The starting design was a nanobody (VHH) directed at a CsbD family protein from Paracoccus.

Target sequence: MEWDRVAKNWLKLREDIQDKWSELSDEEIDIVAGNRERLAGKLQEKYGWTREHAEGEVDRFLRMGGTHGPGGGPDD

Starting nanobody: QVQLVESGGGLVQAGGSLRLSCAASGRTFSIKSMAWFRQAPGKEREFVAAVNRRGRTNYADSVKGRFTISRDNAKNTVFLQMNSLKPEDTAVYYCAASRFLGLSDDDDFYDYWGQGTQVTVSS

A model of the two together, with the target as the first chain:
């Protein structure tokens, strides 16, 4: 659900993506094209992260627009 | 949490102008973009305009050149200046806000919504 919102708006989120992950170029963002798996893979490549860490970064990005909980809680 | 309150709606003759305001309160530091949507009776809610913290704007084709969205320097209030109003602009106008800079025309992109203000344009 939340990824579907991000994918639908991919081109409009370029600034949000580069603010979060400054190592991603415009071209790399275009190649990802709203595909969650390609994003995680590109983050691994650019930052030297494990897949698990890259996926955690993607999860955090998704929560920024839906964060409602107290400090330290990601939901809501 | 964020609360949004619209004001400035009312009745106006065709060709006239109105200025809508939307005041945000609560955890407003998390808001990166704000938008106006509108809904006429029996129709789906539609995008009007959006602005982000960096001053970028997006407008629906139907309002380009007539409406201007802006923010105040405190960045807690957005405005919609509506000029050359037409009867087709009659609707309830809703303020919306997002944690992203993106200027989406999709209403499910926005996390926070006001209760709306009525704008009526008479012929």
């Amino acid at each position: 659900m939340e990824w579907d919102r991000v994918a639908k708006n991919w081109l409009k989120l370029r600034e949000d993506i580069q603010d979060k992950w400054s190592e991603l170029s415009d071209e790399e963002i275009d190649i990802v094209a709203g595909n969650r798996e390609r994003l995680a893979g590109k983050l691994q490549e650019k930052y030297g992260w494990t897949r698990e860490h890259a996926e955690g970064e993607v999860d955090r990005f998704l929560r920024m627009g839906g964060t409602h909980g107290p400090g330290g809680g990601p939901d809501d | 949490q964020v609360q949004l309150v619209e004001s400035g709606g009312g009745l106006v003759q065709a060709g006239g102008s109105l200025r809508l305001s939307c005041a945000a309160s609560g955890r407003t530091f998390s808001i990166k973009s704000m938008a106006w949507f509108r809904q006429a009776p029996g129709k789906e809610r539609e995008f009007v305009a959006a602005v982000n913290r960096r001053g970028r704007t997006n407008y629906a084709d139907s309002v380009k050149g007539r409406f201007t969205i802006s923010r105040d320097n405190a960045k807690n209030t957005v405005f919609l200046q509506m000029n050359s109003l037409k009867p087709e602009d009659t609707a309830v106008y809703y303020c919306a806000a997002s944690r992203f800079l993106g200027l989406s025309d999709d209403d499910d992109f926005y996390d926070y919504w006001g209760q709306g203000t009525q704008v009526t344009v008479s012929s």

All structures and binding effects described here were computed, not measured. Numbering is sequential along each chain, rather than by an antibody scheme.

CDR3 supplied most of the interface. Its F100 lay against target L13, D16, F61 and G65, and its F109 against target N9 and L13. The backbone of binder L101 and G102 hydrogen-bonded to target D16, while binder D105 and D106 paired with target K12 and K8. From CDR2, R54 formed salt bridges with target E15 and D19, and R56 with E15. Each variant was built on the reference, the best design up to that point.

## Variant 1

The model estimated that R54Y/R56K/G102H diminished binding. K56 kept the salt bridge to target E15, but uncharged Y54 offered only a hydrogen bond to target D19. Although H102 added contact with target K12, the pose shifted and the CDR3 salt bridges to target K8 and K12 disappeared. The starting design remained the reference.

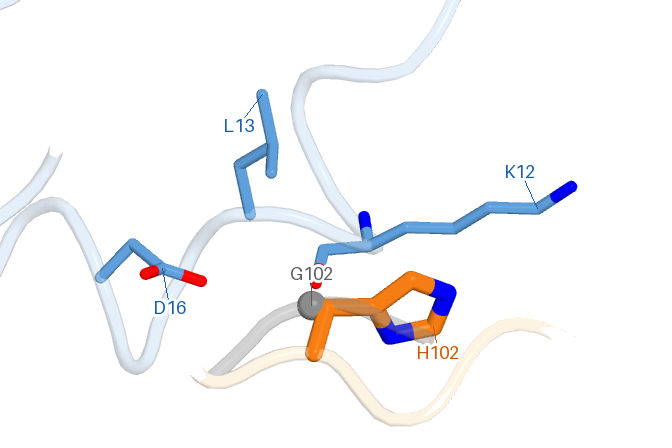
G102H beside target K12, L13 and D16, with the old side chain gray, the new one orange and target residues blue. Here and below, any dashes link polar atoms that lie close in one sampled model; a bond that most other predictions lack is treated as absent in the text.

## Variant 2

For L101G/F109Y/D111K, the predicted verdict was strong destabilization of binding, and the variant was dropped. No reliable pose emerged. Glycine removed the side chain that had rested on target E15 and D16 and may have loosened CDR3, but the three replacements could not be separated.

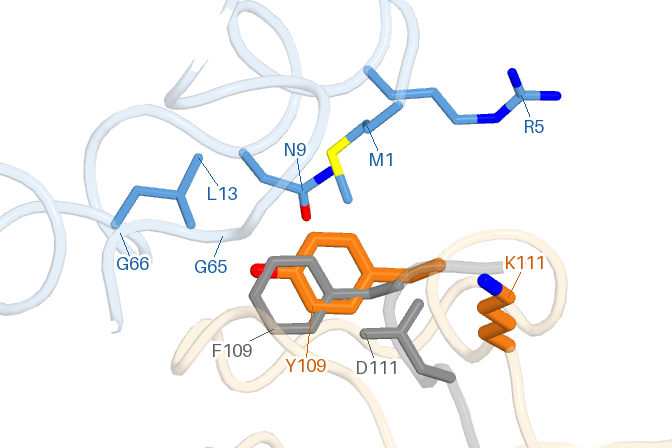
F109Y and D111K with target M1, R5, N9, L13, G65 and G66.

## Variant 3

Compared with the reference, R56K/F100R gave much looser predicted binding and was discarded. The model could not place it with confidence. Lysine preserved the charge at position 56, whereas R100 replaced a ring that had packed against target L13 and F61. A charge in that greasy patch was the likelier cause.

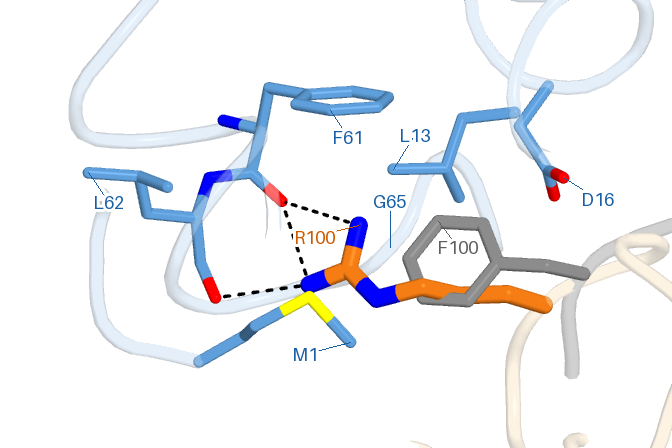
F100R near target M1, L13, D16, F61, L62 and G65.

## Variant 4

The model estimated that S104K/D106Q/D108L sharply reduced binding, so the reference stood. The pose was again uncertain. Binder S104 had hydrogen-bonded to target N9, and the aspartates had met target K8 and R5. Removing two acids and adding a lysine plausibly set the loop against this basic stretch.

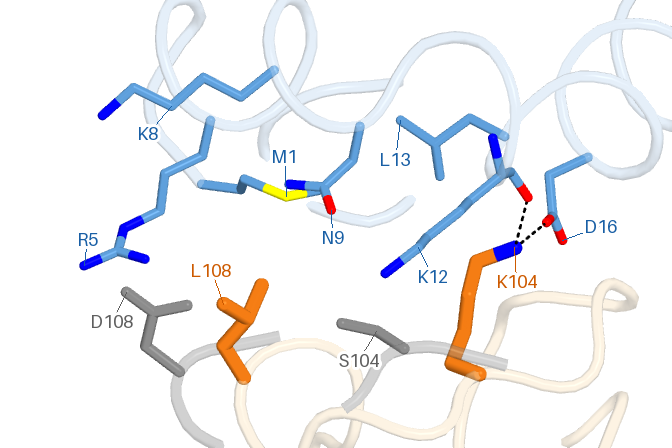
D108L and S104K with target M1, R5, K8, N9, K12, L13 and D16.

## Variant 5

R99G/D108Y/D111Q was predicted to stabilize binding and became the reference. In a shifted pose, G99 traded arginine's packing on target M64 and G65 for a backbone-to-backbone hydrogen bond with G65. Y108 lay against target R5. Q111, replacing an aspartate with no steady contact, reached target G65, G66 and H68.

Binder F100 also gained target M64, and binder D106 gained bonds to target R5 and N9. The loop appeared to seat more closely, though no single replacement could be credited.

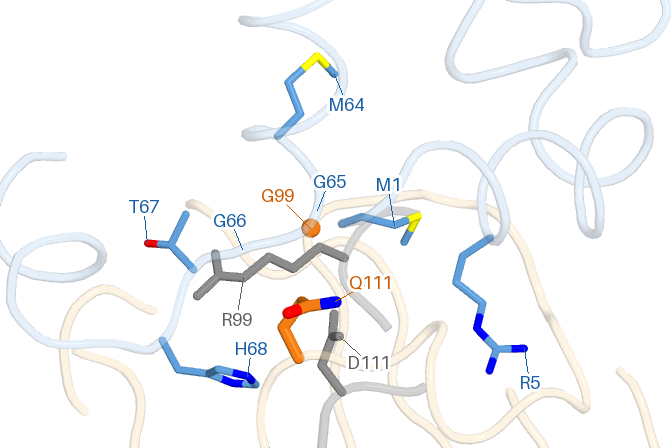
R99G and D111Q with target M1, R5 and M64 through H68.

## Variant 6

Relative to that reference, F29V/D107E produced tighter predicted binding and was carried forward. The contacts did not explain the gain. Position 29 in CDR1 had no steady target contact before or after, E107 only grazed target P74, and binder Q111 lost its backbone hydrogen bond to target H68.

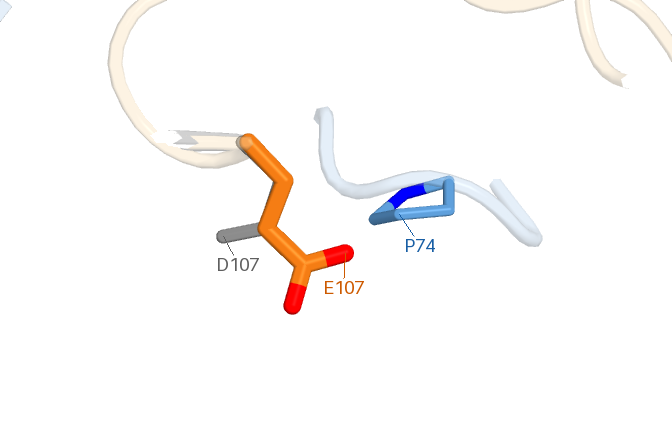
D107E beside target P74.

## Variant 7

By the model's estimate, G99P/Y108D/Q111D greatly weakened binding, and it was not kept. Proline, which lacks a backbone NH, touched target G65 without the hydrogen bond that glycine had made. D108 and D111 formed salt bridges with target K8 and R5, respectively, but the pose moved and binder D106 lost its bonds to target R5 and N9. The added charge pairs evidently did not compensate.

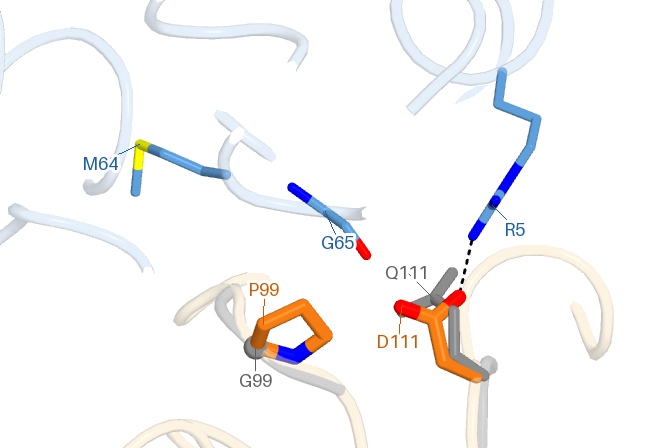
Q111D and G99P near target R5, M64 and G65, with the old binder laid onto the new pose.

## Variant 8

L103V/S104L/F109Y was scored as heavily destabilizing for predicted binding and was set aside. V103 packed on target N9 and L13, and Y109 added hydrogen bonds to target R5 and N9. However, L104 could not replace serine's hydrogen bond to N9. The pose shifted, breaking the links from binder R54 to target D19 and from binder G99 to target G65, so the local gains seemed to come at the expense of the wider fit.

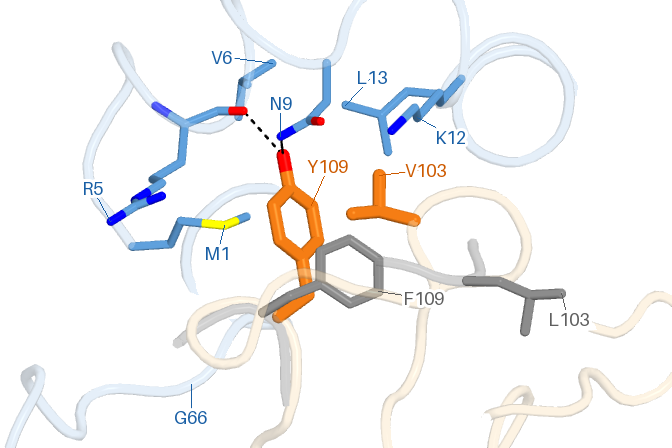
F109Y and L103V with target M1, R5, V6, N9, K12, L13 and G66, the old binder laid onto the new pose.

## Variant 9

Against the reference, F100W/L101N/Q111E gave far looser predicted binding and was rejected. No dependable pose was found. Tryptophan may have been too large for the site between target M1, L13, F61 and M64, while asparagine removed leucine's nonpolar packing on target D16. The new charge at position 111 could also have contributed.

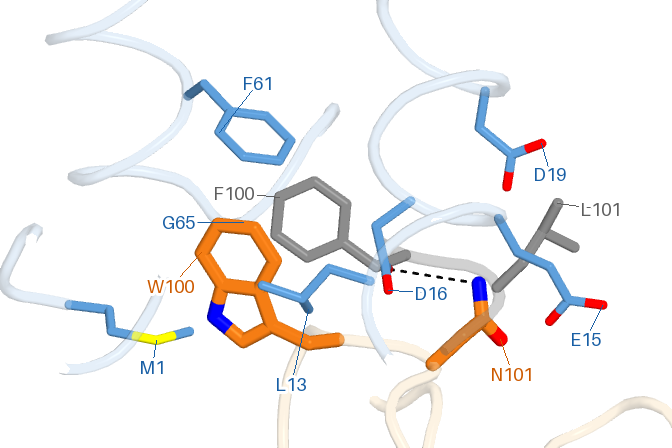
F100W and L101N with target M1, L13, E15, D16, D19, F61 and G65.

## Variant 10

The model estimated that R54G/R56T/F109L greatly diminished binding, leaving the reference unchanged. Without their arginines, both CDR2 positions lost contact with the acidic patch of target E15 and D19. L109 still touched target M1 and N9 and gained R5, but no longer reached L13. The pose shifted, probably because both an electrostatic and a hydrophobic anchor had been disturbed.

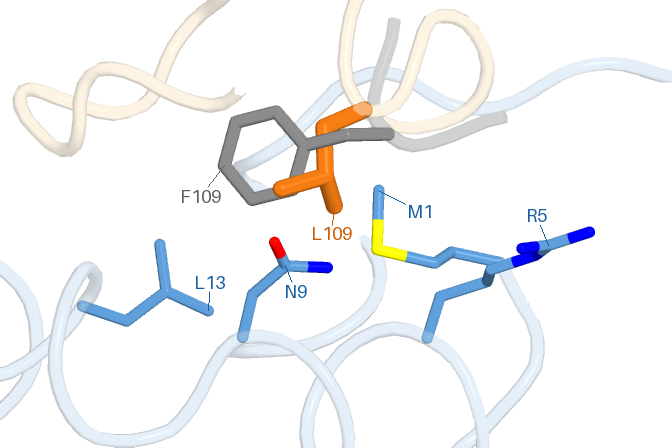
F109L with target M1, R5, N9 and L13.

## Variant 11

The prediction for R54K/F100R/S104N was severe destabilization of binding, and it was not retained. Its placement was unreliable. K54 kept a positive charge and N104 remained polar, making F100R the most drastic replacement. As in variant 3, the result suggested that the patch around target L13 and F61 disfavored arginine.

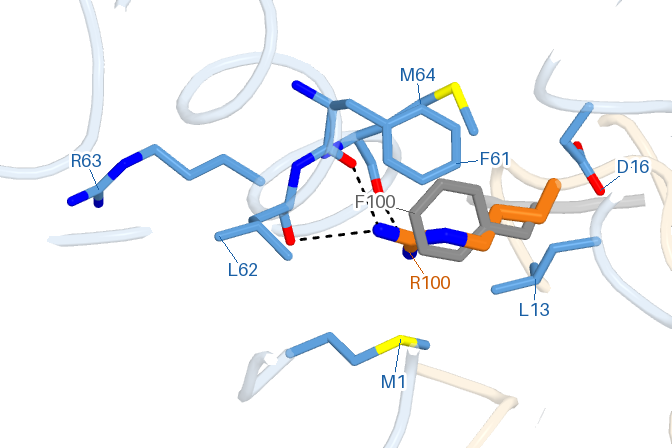
F100R near target M1, L13, D16 and F61 through M64.

## Variant 12

L101A/S104A/Y112F produced much looser predicted binding than the reference and was dropped. A101 kept its backbone hydrogen bond to target D16 but lost the side-chain packing. A104 and F112 each lacked a hydroxyl, and the hydrogen bonds to target N9 and the T67 backbone vanished. The salt bridge from binder D105 to target K12 also went, so several small losses apparently added up.

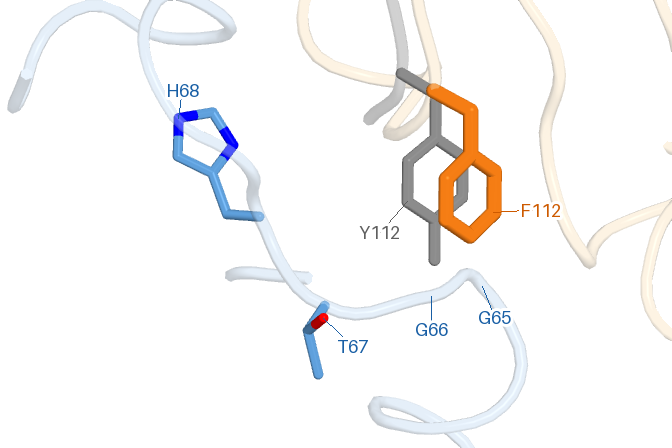
Y112F beside target G65 through H68.

## Variant 13

The model estimated that S30A/Y112L reduced binding, so the reference was kept. A30 in CDR1 and L112 both touched target T67 in a shifted pose. Lost were the tyrosine's packing on target G66, its hydrogen bond to the T67 backbone, and the contact of binder Q111 with target G65. A flat ring may suit this glycine-rich loop better than a branched side chain.

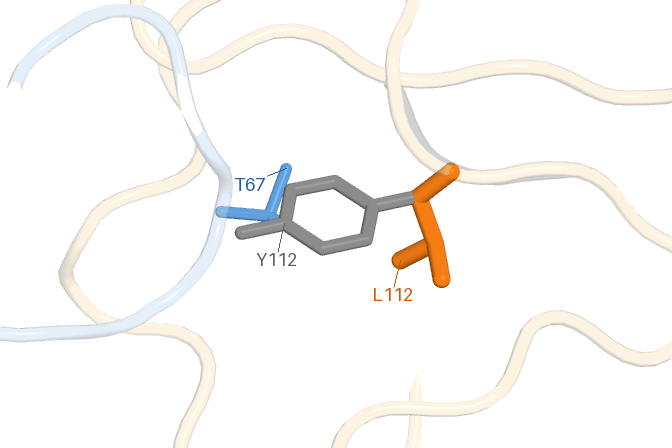
Y112L beside target T67, with the old binder laid onto the new pose.

## Variant 14

E107M/Y108E/Y112S was predicted to destabilize binding and was not adopted. M107 had no steady contact, and E108 touched target R5 without forming a salt bridge, while binder D106 lost its own bridge to R5. S112 hydrogen-bonded to target T67 but no longer covered G66, again suggesting a role for the ring.

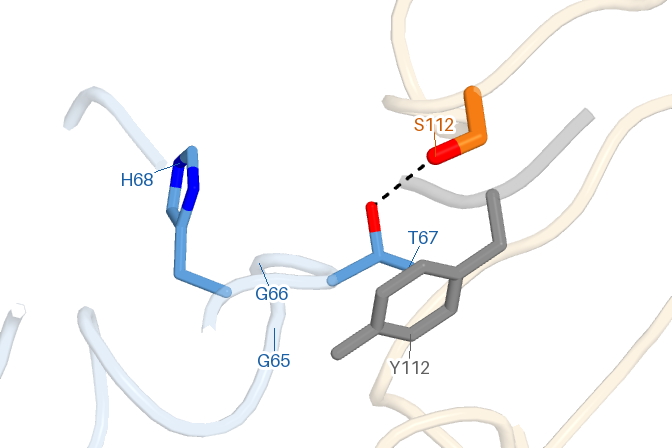
Y112S beside target G65 through H68.

## Variant 15

Compared with the reference, F100Y/G102D/F109V gave far looser predicted binding and was discarded. The model settled on no trustworthy pose. D102 introduced an acid where the binder backbone had bonded to target D16, inviting repulsion. Y100 added a hydroxyl to a largely nonpolar site, and V109 removed a ring from target L13. Any of these could have been responsible.

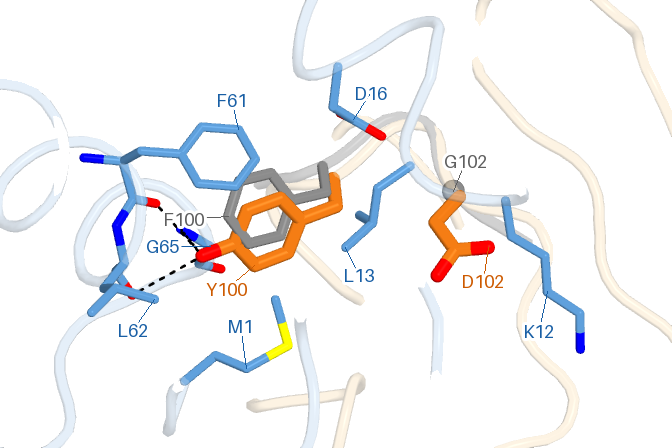
F100Y and G102D with target M1, K12, L13, D16, F61, L62 and G65.

## Variant 16

The model estimated that S30K/S98V/F109Y boosted binding, and it became the reference. V98 packed against target G65, which serine had only brushed, and K30 lightly touched target M64. Y109 preserved the contacts with target M1, N9 and L13, so tyrosine was tolerated here despite its presence in variants 2 and 8.

Binder R54 and L101 gained packing on target E15, while the links from binder D105 to target K12 and binder Y112 to the target T67 backbone were lost. Closer packing may have outweighed those losses.

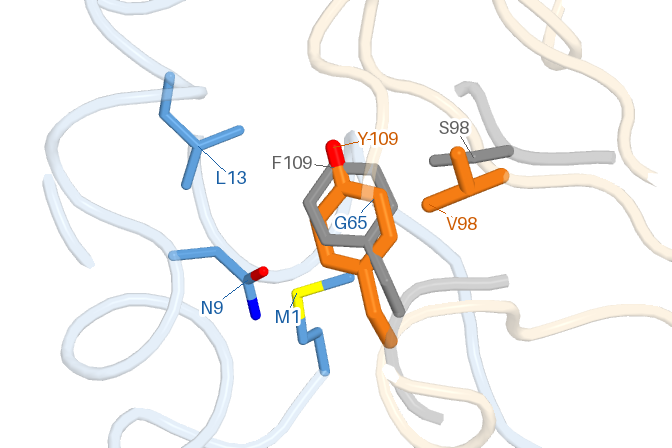
F109Y and S98V with target M1, N9, L13 and G65.

## The resulting design

Variant 16 was the best design overall, with a confidently modelled interface and far better predicted binding than the start. It carried F29V/S30K/S98V/R99G/D107E/D108Y/F109Y/D111Q.

Final sequence: QVQLVESGGGLVQAGGSLRLSCAASGRTVKIKSMAWFRQAPGKEREFVAAVNRRGRTNYADSVKGRFTISRDNAKNTVFLQMNSLKPEDTAVYYCAAVGFLGLSDDEYYYQYWGQGTQVTVSS

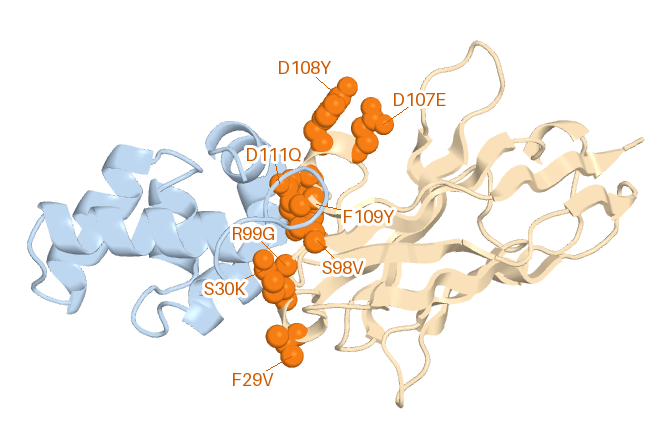
The final complex, with the target pale blue, the binder pale orange and side chains that differ from the start as orange spheres.

## What the predictions favored

Because replacements were always made in groups, these preferences were inferences. The predictions favored a nonpolar core, with binder F100 against target M1, L13, F61 and M64, and an aromatic residue at binder position 109 over target N9 and L13. Beside it, binder L101 and G102 presented backbone to target D16, and binder S104 supplied a small hydrogen-bonding side chain for target N9.

Complementary charges flanked this core: binder R54 for target E15 and D19, and binder D106 for target R5 and K8, with Y108 resting on R5. Target G65 and G66 were best met by close contact from binder V98, G99, neutral Q111 and aromatic Y112.

The predictions disfavored variants that replaced F100, trimmed L101, removed the S104 hydroxyl or Y112 ring, stripped the charge from R54 or D106, or put proline at 99 or an acid at 102. New salt bridges and hydrogen bonds did not rescue variants in which established contacts were lost.